Designing a nanobody against regulatory protein RecX

The target is regulatory protein RecX from Chloroflexota, possibly a single domain of it: MNLKDKNTLDKAQSVAMKFINYRLRSEQELRVRLLKDFDEPVIKSTISKMYELKFLDDTRFAKSFTESRINSKPKSMSYIKKELSKKGISKENIDLATKNIDDHKTCHELAAKKSKSLSRLPWVKFQQKMLGYLIRRGFNYSIANSATKKVWEEIQSDF

The starting binder is a nanobody, numbered sequentially along its chain: QVQLQESGGGLVQAGGSLRLSCAVSGSISDMNPLDWYRQAPGKQRELVASLLKAGYTNYADSVKGRFTITRDNAKNTVYLQMNSLKPEDTAVYYCHAIRVLTTGPFEVYDYWGQGTQVTVSS

Backbone model:
């Protein structure tokens, strides 16, 4: 490998390292970043180096990404699977990272929290706002509607 | 000339606790990852705990829930808190760090400590 190729590879590896230091990345995210500036042989070598240094791990990425989505602003399982697929995560790693998601539980908890800001609305407006909110987070109508009705009954019977 | 020096090892009864420290003679703020490894007699060295710059941690299954890796950038020190110790935790524990230079040629530096003995008696 001549000096010019060595300098190009060094540059790609430095770009990759800076990209990864900002946050965890999937292999596909790094590949997309590197395609902007580098040719395929350099990209392949760079990705291989990042695996060697243990900075790429799509299994770890998928698990960490899923936990972040559930813990901060919950989304449905199907929403999270779609996001992971766009990140280039394999079906096997998507299934593994999302296997413990319970959409009914997540949706009810999210609805219960949201209901505090909607508690004084009449049923029709409460239903409209709650359904829209839950659907935007990826819950299907059946689950969103069930959680909306359940939470409405809960706030009517106590607080 | 970065040097890593482990301390805090010793003899402890099963169920006890130890805190290992790794003093680094340079800044640890730009090091990624920071790790603890261990090697029992006749076994291969194994990763125990890893701390990434972004704050993510990774633990060997055999120590998960019992061991905690932390860092103190101001003191340039890495810690391994070891709770609920078992005889199978007996090993030499090594501190490990990687520094990657990105402002010029890409260079990777591995730093290893000399190790500290941890012995867990039944």
């Amino acid at each position: 490998m001549n000096l010019k190729d060595k300098n190009t590879l060094d540059k790609a590896q430095s770009v990759a390292m800076k990209f990864i230091n900002y946050r965890l990345r999937s292999e596909q995210e790094l590949r997309v970043r590197l395609l902007k500036d580098f040719d395929e042989p350099v990209i392949k070598s760079t990705i291989s180096k990042m695996y060697e240094l243990k900075f790429l791990d799509d299994t770890r990425f998928a698990k960490s990404f899923t936990e972040s989505r559930i813990n901060s602003k919950p989304k449905s399982m199907s929403y999270i699977k779609k996001e992971l697929s766009k990140k280039g995560i394999s079906k096997e790693n998507i299934d593994l990272a999302t296997k413990n998601i319970d959409d009914h539980k997540t949706c009810h908890e999210l609805a219960a929290k949201k209901s505090k800001s909607l508690s004084r609305l009449p049923w029709v407006k409460f239903q409209q706002k709650m359904l829209g909110y839950l659907i935007r987070r990826g819950f299907n109508y059946s689950i969103a509607n069930s959680a909306t009705k359940k939470v409405w009954e809960e706030i009517q019977s106590d607080f | 000339q970065v040097q890593l020096q482990e301390s805090g090892g010793g003899l402890v009864q099963a169920g006890g606790s130890l805190r290992l420290s790794c003093a680094v003679s340079g800044s640890i703020s730009d090091m990624n990852p920071l790790d603890w490894y261990r090697q029992a007699p006749g076994k291969q060295r194994e990763l125990v705990a890893s701390l990434l710059k972004a704050g993510y941690t990774n633990y060997a299954d055999s120590v998960k829930g019992r061991f905690t890796i932390t860092r103190d950038n101001a003191k340039n020190t890495v810690y391994l808190q070891m709770n609920s110790l078992k005889p199978e935790d007996t090993a030499v524990y090594y501190c490990h760090a990687i520094r990657v230079l990105t402002t010029g040629p890409f260079e990777v530096y591995d730093y290893w400590g000399q190790g500290t003995q941890v012995t867990v008696s039944s």

All structures and binding outcomes described here are predictions from a model, and none has been measured.

1. Here Leu101 to Val, in the binder's CDR3, is examined. Predicted binding to the target is essentially unaffected by it. Neither leucine nor the shorter valine makes steady contact with RecX, so the edit exchanges one hydrophobic side chain for another at a position with no evident partner. The neighbouring binder residue Thr102 loses its packing against target Met17, at no clear cost. The starting nanobody remains the template, meaning the best design so far and the one on which the next edit is made.

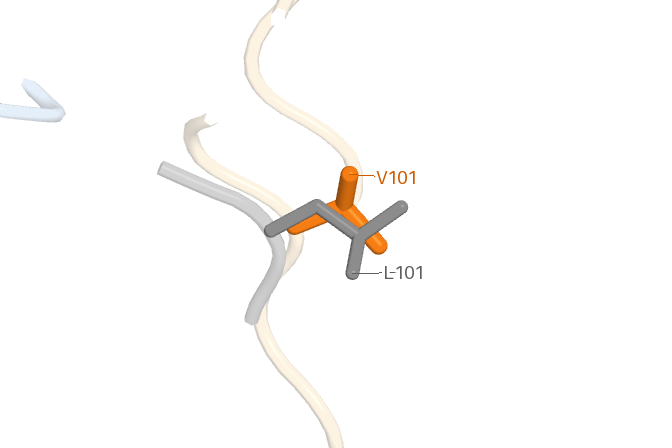
Leu101 to Val, with the old side chain in gray and the new one in orange; target residues, blue in these close-ups, are too distant to be drawn here. Each close-up shows one of several predicted models, with close polar atoms joined by dashes; some don't hold up in repeat predictions, and the text doesn't count them.

2. The predicted outcome of Asn58 to Asp in CDR2, together with Pro105 to Ser in CDR3, is a gain in binding to the target. The contacts do not explain it. Binder position 58 has no steady partner before or after, and position 105 only grazes target Asp10 as either proline or serine. The first edit adds a negative charge and the second frees the backbone from the proline ring, but since they arrive together, neither can be given the credit. Both enter the template.

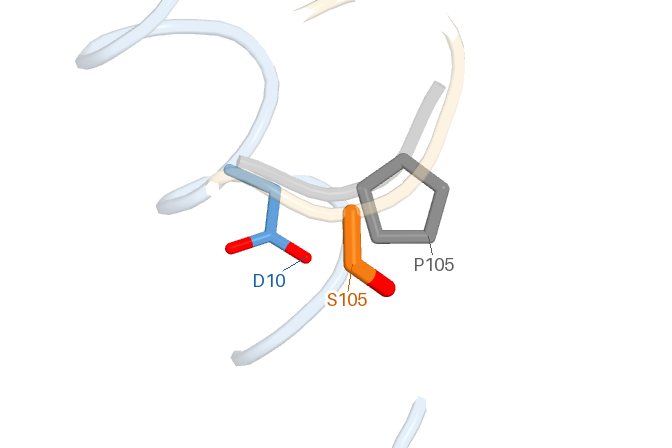
Pro105 to Ser, shown with target Asp10.

3. Leu52 to Tyr, in CDR2, is predicted to be a large impairment on this target. In the template, the binder's leucine only brushes target Leu24 and Arg60. With tyrosine, the model finds no binding arrangement it can settle on. A plausible reading is that the leucine occupies a confined space that cannot take a rigid aromatic ring and its hydroxyl. Light contact does not necessarily mean there is room to grow. Leu52 stays.

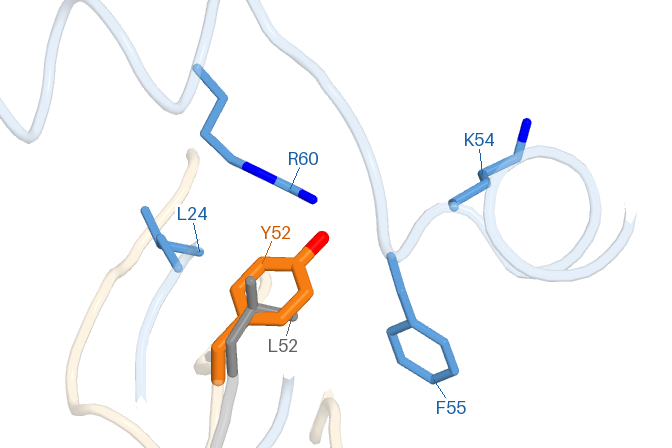
Leu52 to Tyr, laid onto the template's pose, with target Leu24, Lys54, Phe55 and Arg60.

4. For the Ile98 to Leu variant, the interface with the target is predicted to bind better. This CDR3 position has no steady contact with RecX in either form, so no direct interaction accounts for the gain. The two side chains are the same size, but leucine branches one carbon farther from the backbone, which might let the base of the loop settle more comfortably. Leu98 is carried forward in the new template.

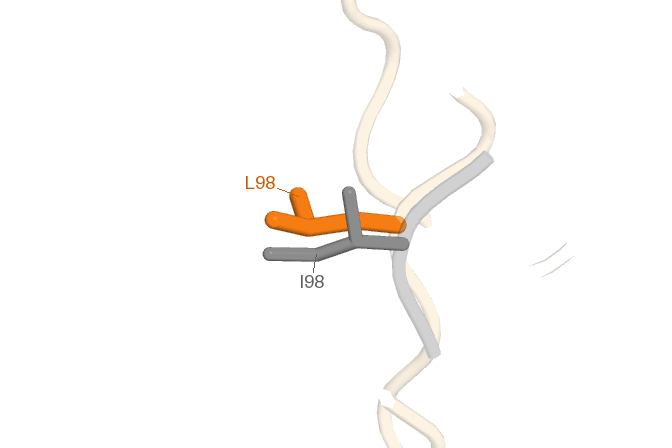
Ile98 to Leu, with no target residue near enough to be drawn.

5. Here Asn32 to Gly, in CDR1, is examined. Modelled binding to the target is greatly diminished by it. The binder's asparagine hydrogen bonds to target Asn21 and rests against target Phe55, whereas glycine loses the bond and keeps only a faint touch on the ring. Elsewhere, binder Ala54 leaves target Arg23, and a backbone hydrogen bond between binder Thr102 and target Ser14 disappears. Binder Val100 gains packing on Phe55, but this does not compensate. The asparagine's amide probably helps hold the loops in register, and the template keeps it.

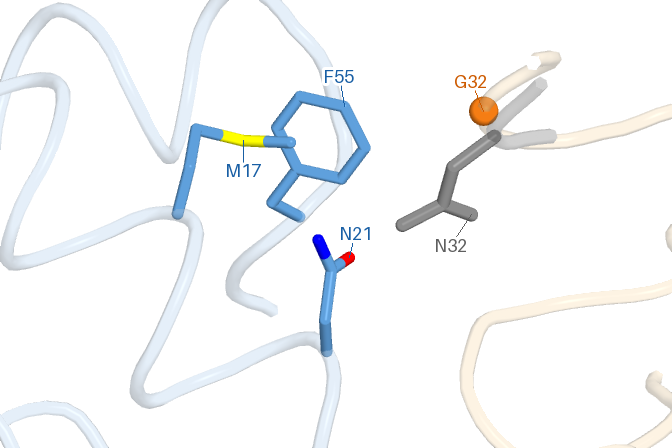
Asn32 to Gly, shown with target Met17, Asn21 and Phe55.

6. The computed outcome of Tyr56 to Val in CDR2, combined with Phe106 to Trp in CDR3, is a large loss of binding to the target. In the template, binder Tyr56 lies against target Leu24, Arg60 and Ser64. Binder Phe106 sits between two target helices, touching Asp10, Gln13 and Met17 on one and Lys49, Met50 and Leu53 on the other. The variant cannot be placed reliably on RecX. One aromatic contact is cut back while the other is enlarged, and either change, or both, could be responsible. Neither is kept.

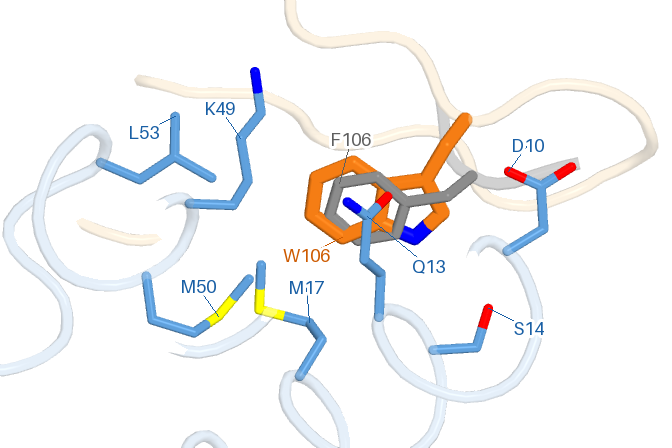
Phe106 to Trp, shown with target Asp10, Gln13, Ser14, Met17, Lys49, Met50 and Leu53.

7. Val108 to Leu, in CDR3, is a predicted impairment on the target. Both side chains pack against target Leu53, so the extra carbon finds no new partner. Meanwhile, binder Tyr56 loses its contact with target Ser64 in another part of the interface. The longer side chain may nudge the nanobody slightly out of position, which would mean that valine already fills the available space. The template retains Val108.

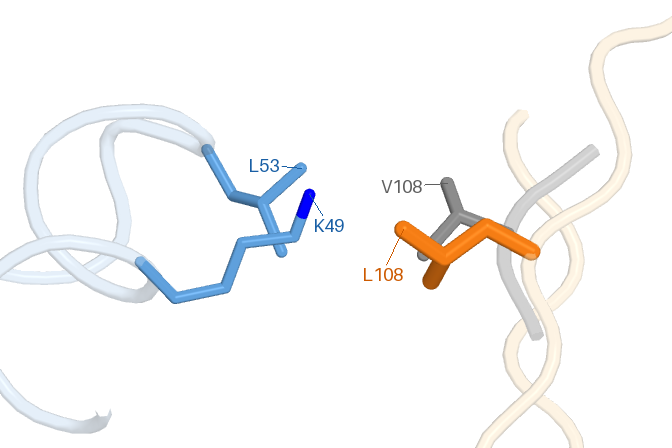
Val108 to Leu, shown with target Lys49 and Leu53.

8. For the Phe106 to Ile variant, the interface with the target is expected to bind far worse. The binder's phenylalanine reaches target Asp10, Gln13, Met17, Lys49, Met50 and Leu53, while the isoleucine variant yields no dependable model of the complex. Isoleucine is also hydrophobic, but it is shorter and lacks a flat face. Since the design carrying tryptophan also fares badly, although with a second edit, the site seems to call for the particular size and shape of a phenyl ring. Phe106 stays.

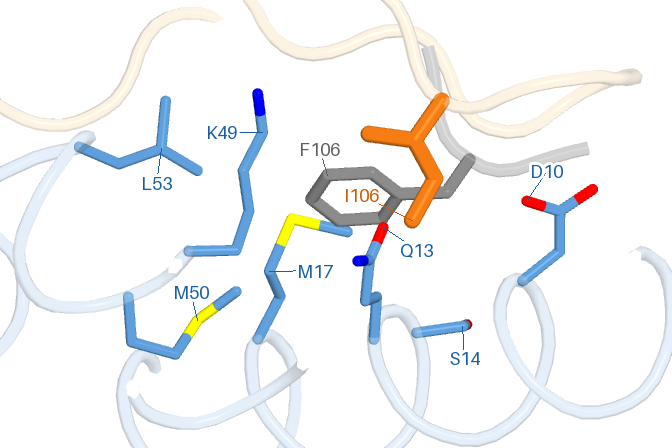
Phe106 to Ile, shown with target Asp10, Gln13, Ser14, Met17, Lys49, Met50 and Leu53.

9. Here Lys53 to Asn, in the binder's CDR2, is examined. Predicted binding to the target is diminished by it. The lysine packs against target Asn21, and the asparagine forms a hydrogen bond to that same residue. However, the adjacent binder residue Ala54 loses its packing on target Arg23. A hydrogen bond at an interface has to replace bonds to water, so its net value can be small, and here it apparently fails to make up for the lost packing. The edit is dropped.

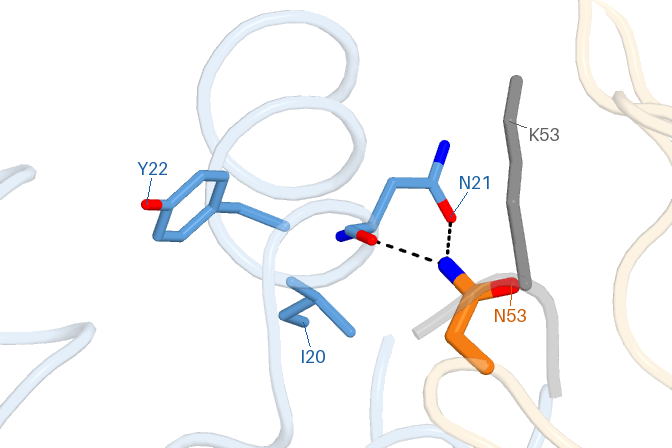
Binder Lys53 to Asn, shown with target Ile20, Asn21 and Tyr22.

10. The modelled outcome of Tyr56 to Met is a large loss of binding to the target. Methionine preserves the binder's contacts with target Leu24 and Arg60, but it does not reach Ser64, and the nanobody shifts on the target. A flexible, slender side chain can touch much the same residues as a ring without supporting them in the same way. The tyrosine's rigid shape, and perhaps its polar tip, probably help set how the binder sits. Tyr56 remains in the template.

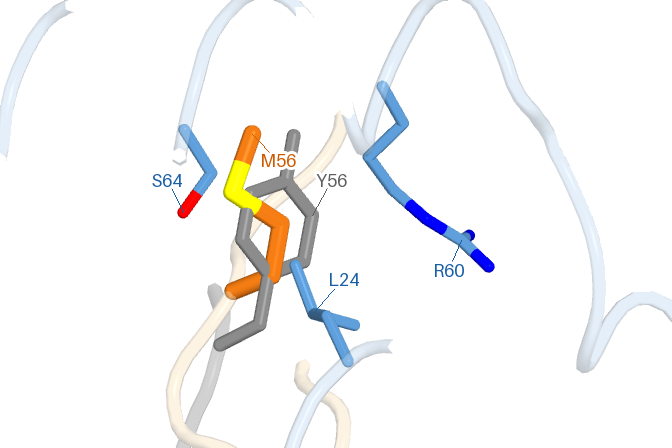
Tyr56 to Met, shown with target Leu24, Arg60 and Ser64.

11. Val100 to Ile, in CDR3, is predicted to be a severe impairment on the target. The binder's valine packs on target Met17, and isoleucine keeps that contact while adding target Phe55. Yet the nanobody moves, with binder Ala54 coming away from target Arg23 and binder Thr102 from Met17. The added carbon seems to act as a wedge in a place that is already well filled. A local gain in contact has to be weighed against what happens across the whole interface. Val100 is retained.

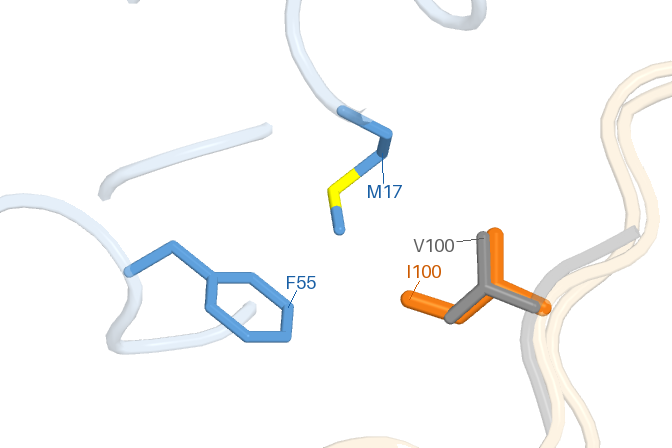
Val100 to Ile, shown with target Met17 and Phe55.

12. For the Asn32 to Leu variant, the interface with the target is computed to bind far worse. Leucine resembles asparagine in outline and might in principle pack against target Phe55, but it cannot hydrogen bond to target Asn21. No convincing bound arrangement emerges. Taken with the glycine result, this suggests that filling the space at binder position 32 is not enough, and that the polar amide itself matters. The template is unchanged.

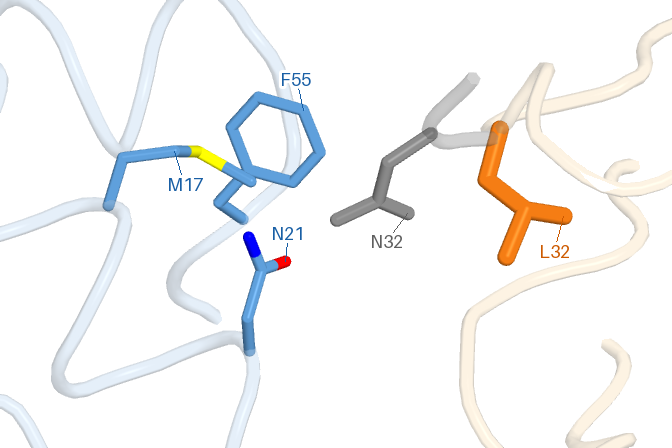
Asn32 to Leu, shown with target Met17, Asn21 and Phe55.

13. Here Tyr56 to Trp is examined. Expected binding to the target is sharply diminished by it. Tryptophan touches target Leu24, Arg60 and Ser64, just as the binder's tyrosine does, but the nanobody is displaced. The identity of the partners therefore does not explain the loss. With both the slimmer methionine and the broader tryptophan disturbing the pose, the likely requirement is a close match to tyrosine's shape, and aromatic character alone does not supply it. Tyr56 stays.

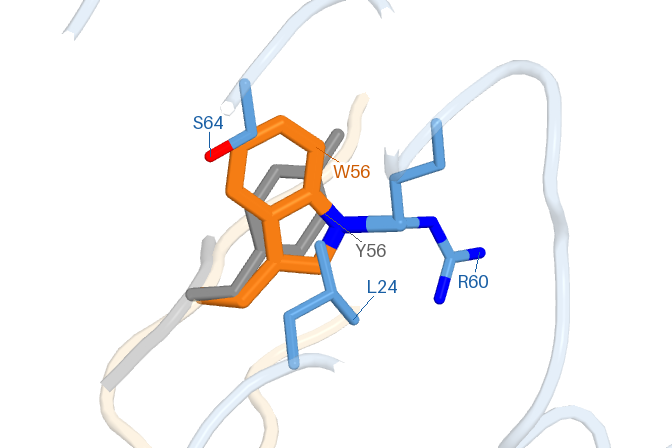
Tyr56 to Trp, shown with target Leu24, Arg60 and Ser64.

14. The predicted outcome of Asn32 to Arg, together with Tyr56 to Asp, is a large loss of binding to the target. The design gives up the binder amide that meets target Asn21 and Phe55, along with the ring that meets target Leu24, Arg60 and Ser64. The model cannot position the result with any assurance. Aspartate might seem a natural partner for Arg60, but any such attraction fails to rescue the pair. The blame cannot be divided, although both positions have already proved sensitive to single edits. Neither edit is kept.

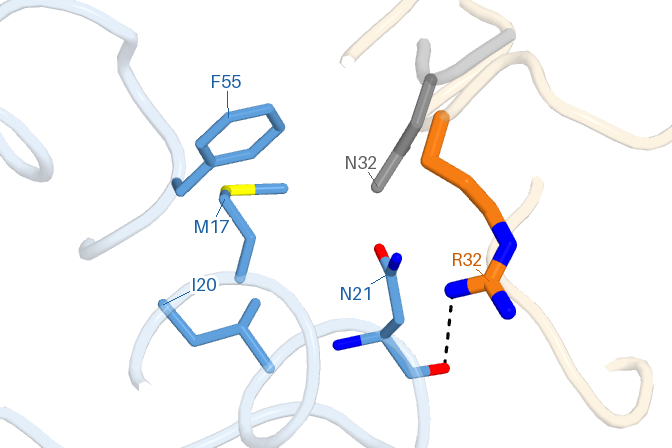
Asn32 to Arg, shown with target Met17, Ile20, Asn21 and Phe55.

15. Pro33 to Arg, in CDR1, is a predicted improvement on the target. The binder's proline packs only on target Phe55. Arginine keeps that contact, adds packing on target Lys54, and hydrogen bonds to the backbone of target Leu53. That backbone lies where a helix gives way to a loop, a setting in which exposed carbonyl oxygens often welcome a positive hydrogen bond donor, and this may account for the gain. Other contacts rearrange. Binder Tyr56 trades target Arg60 for Arg23, and binder Lys53 leaves target Asn21. Binder Asp58 now packs on Arg60, though it also approaches the like charge of target Asp57. Arg33 joins the template.

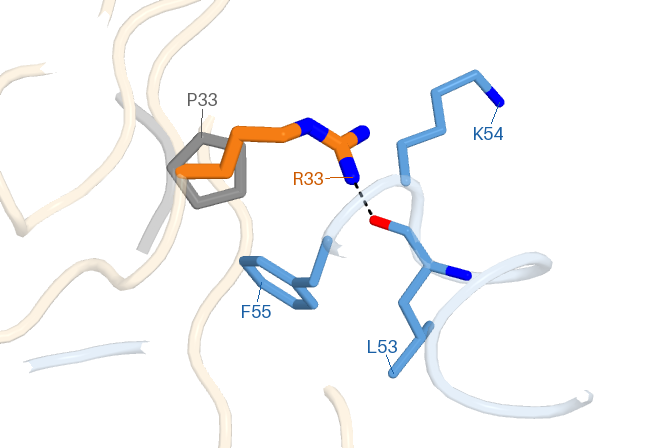
Pro33 to Arg, shown with target Leu53, Lys54 and Phe55.

16. For the Thr102 to Leu variant, the interface with the target is predicted to bind about the same. This CDR3 threonine packs against target Ser14 and Met17 on the face of a helix. Leucine keeps both contacts and extends to target Lys18, without a clear benefit. The position appears to tolerate either a small polar side chain or a larger hydrophobic one. The template keeps Thr102.

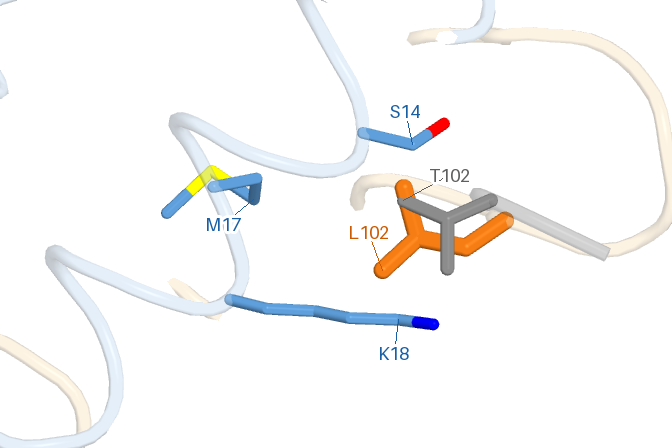
Thr102 to Leu, shown with target Ser14, Met17 and Lys18.

The best design overall is design 15, which carries Pro33 to Arg, Asn58 to Asp, Ile98 to Leu and Pro105 to Ser. It is predicted to bind far better than the starting nanobody, with moderate confidence in the modelled interface.

Its sequence is: QVQLQESGGGLVQAGGSLRLSCAVSGSISDMNRLDWYRQAPGKQRELVASLLKAGYTDYADSVKGRFTITRDNAKNTVYLQMNSLKPEDTAVYYCHALRVLTTGSFEVYDYWGQGTQVTVSS

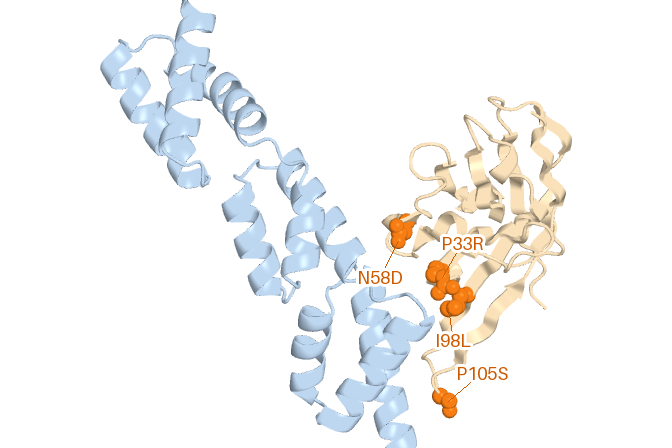
The whole final complex, with the target in pale blue, the binder in pale orange and the side chains that differ from the start as orange spheres.

Against RecX, the predictions favor a binder that preserves three closely fitted side chains. These are phenylalanine at 106, between the target helices bearing Gln13 and Leu53; asparagine at 32, bonded to target Asn21; and tyrosine at 56, against target Arg23 and Leu24. Target Phe55 is a shared packing surface, met in the final model by binder Asn32, Arg33, Leu52, Leu98 and Val100. Arginine at 33 is favored, probably because it both packs there and reaches the backbone of target Leu53. Leucine at 98 is also favored, as are Asp58 and Ser105 taken as a pair, although binder Asp58 lies near target Asp57 and binder Lys64 near target Lys63, both like-charge pairings.

The predictions also favor compact hydrophobic side chains at binder positions 52, 100 and 108, while 101 and 102 tolerate the edits tried. They weigh against adding bulk at those compact positions, reshaping either aromatic contact, replacing the amide at 32, or exchanging binder Lys53 for asparagine. On this target, an added contact is expected to help only if the rest of the interface can accommodate it.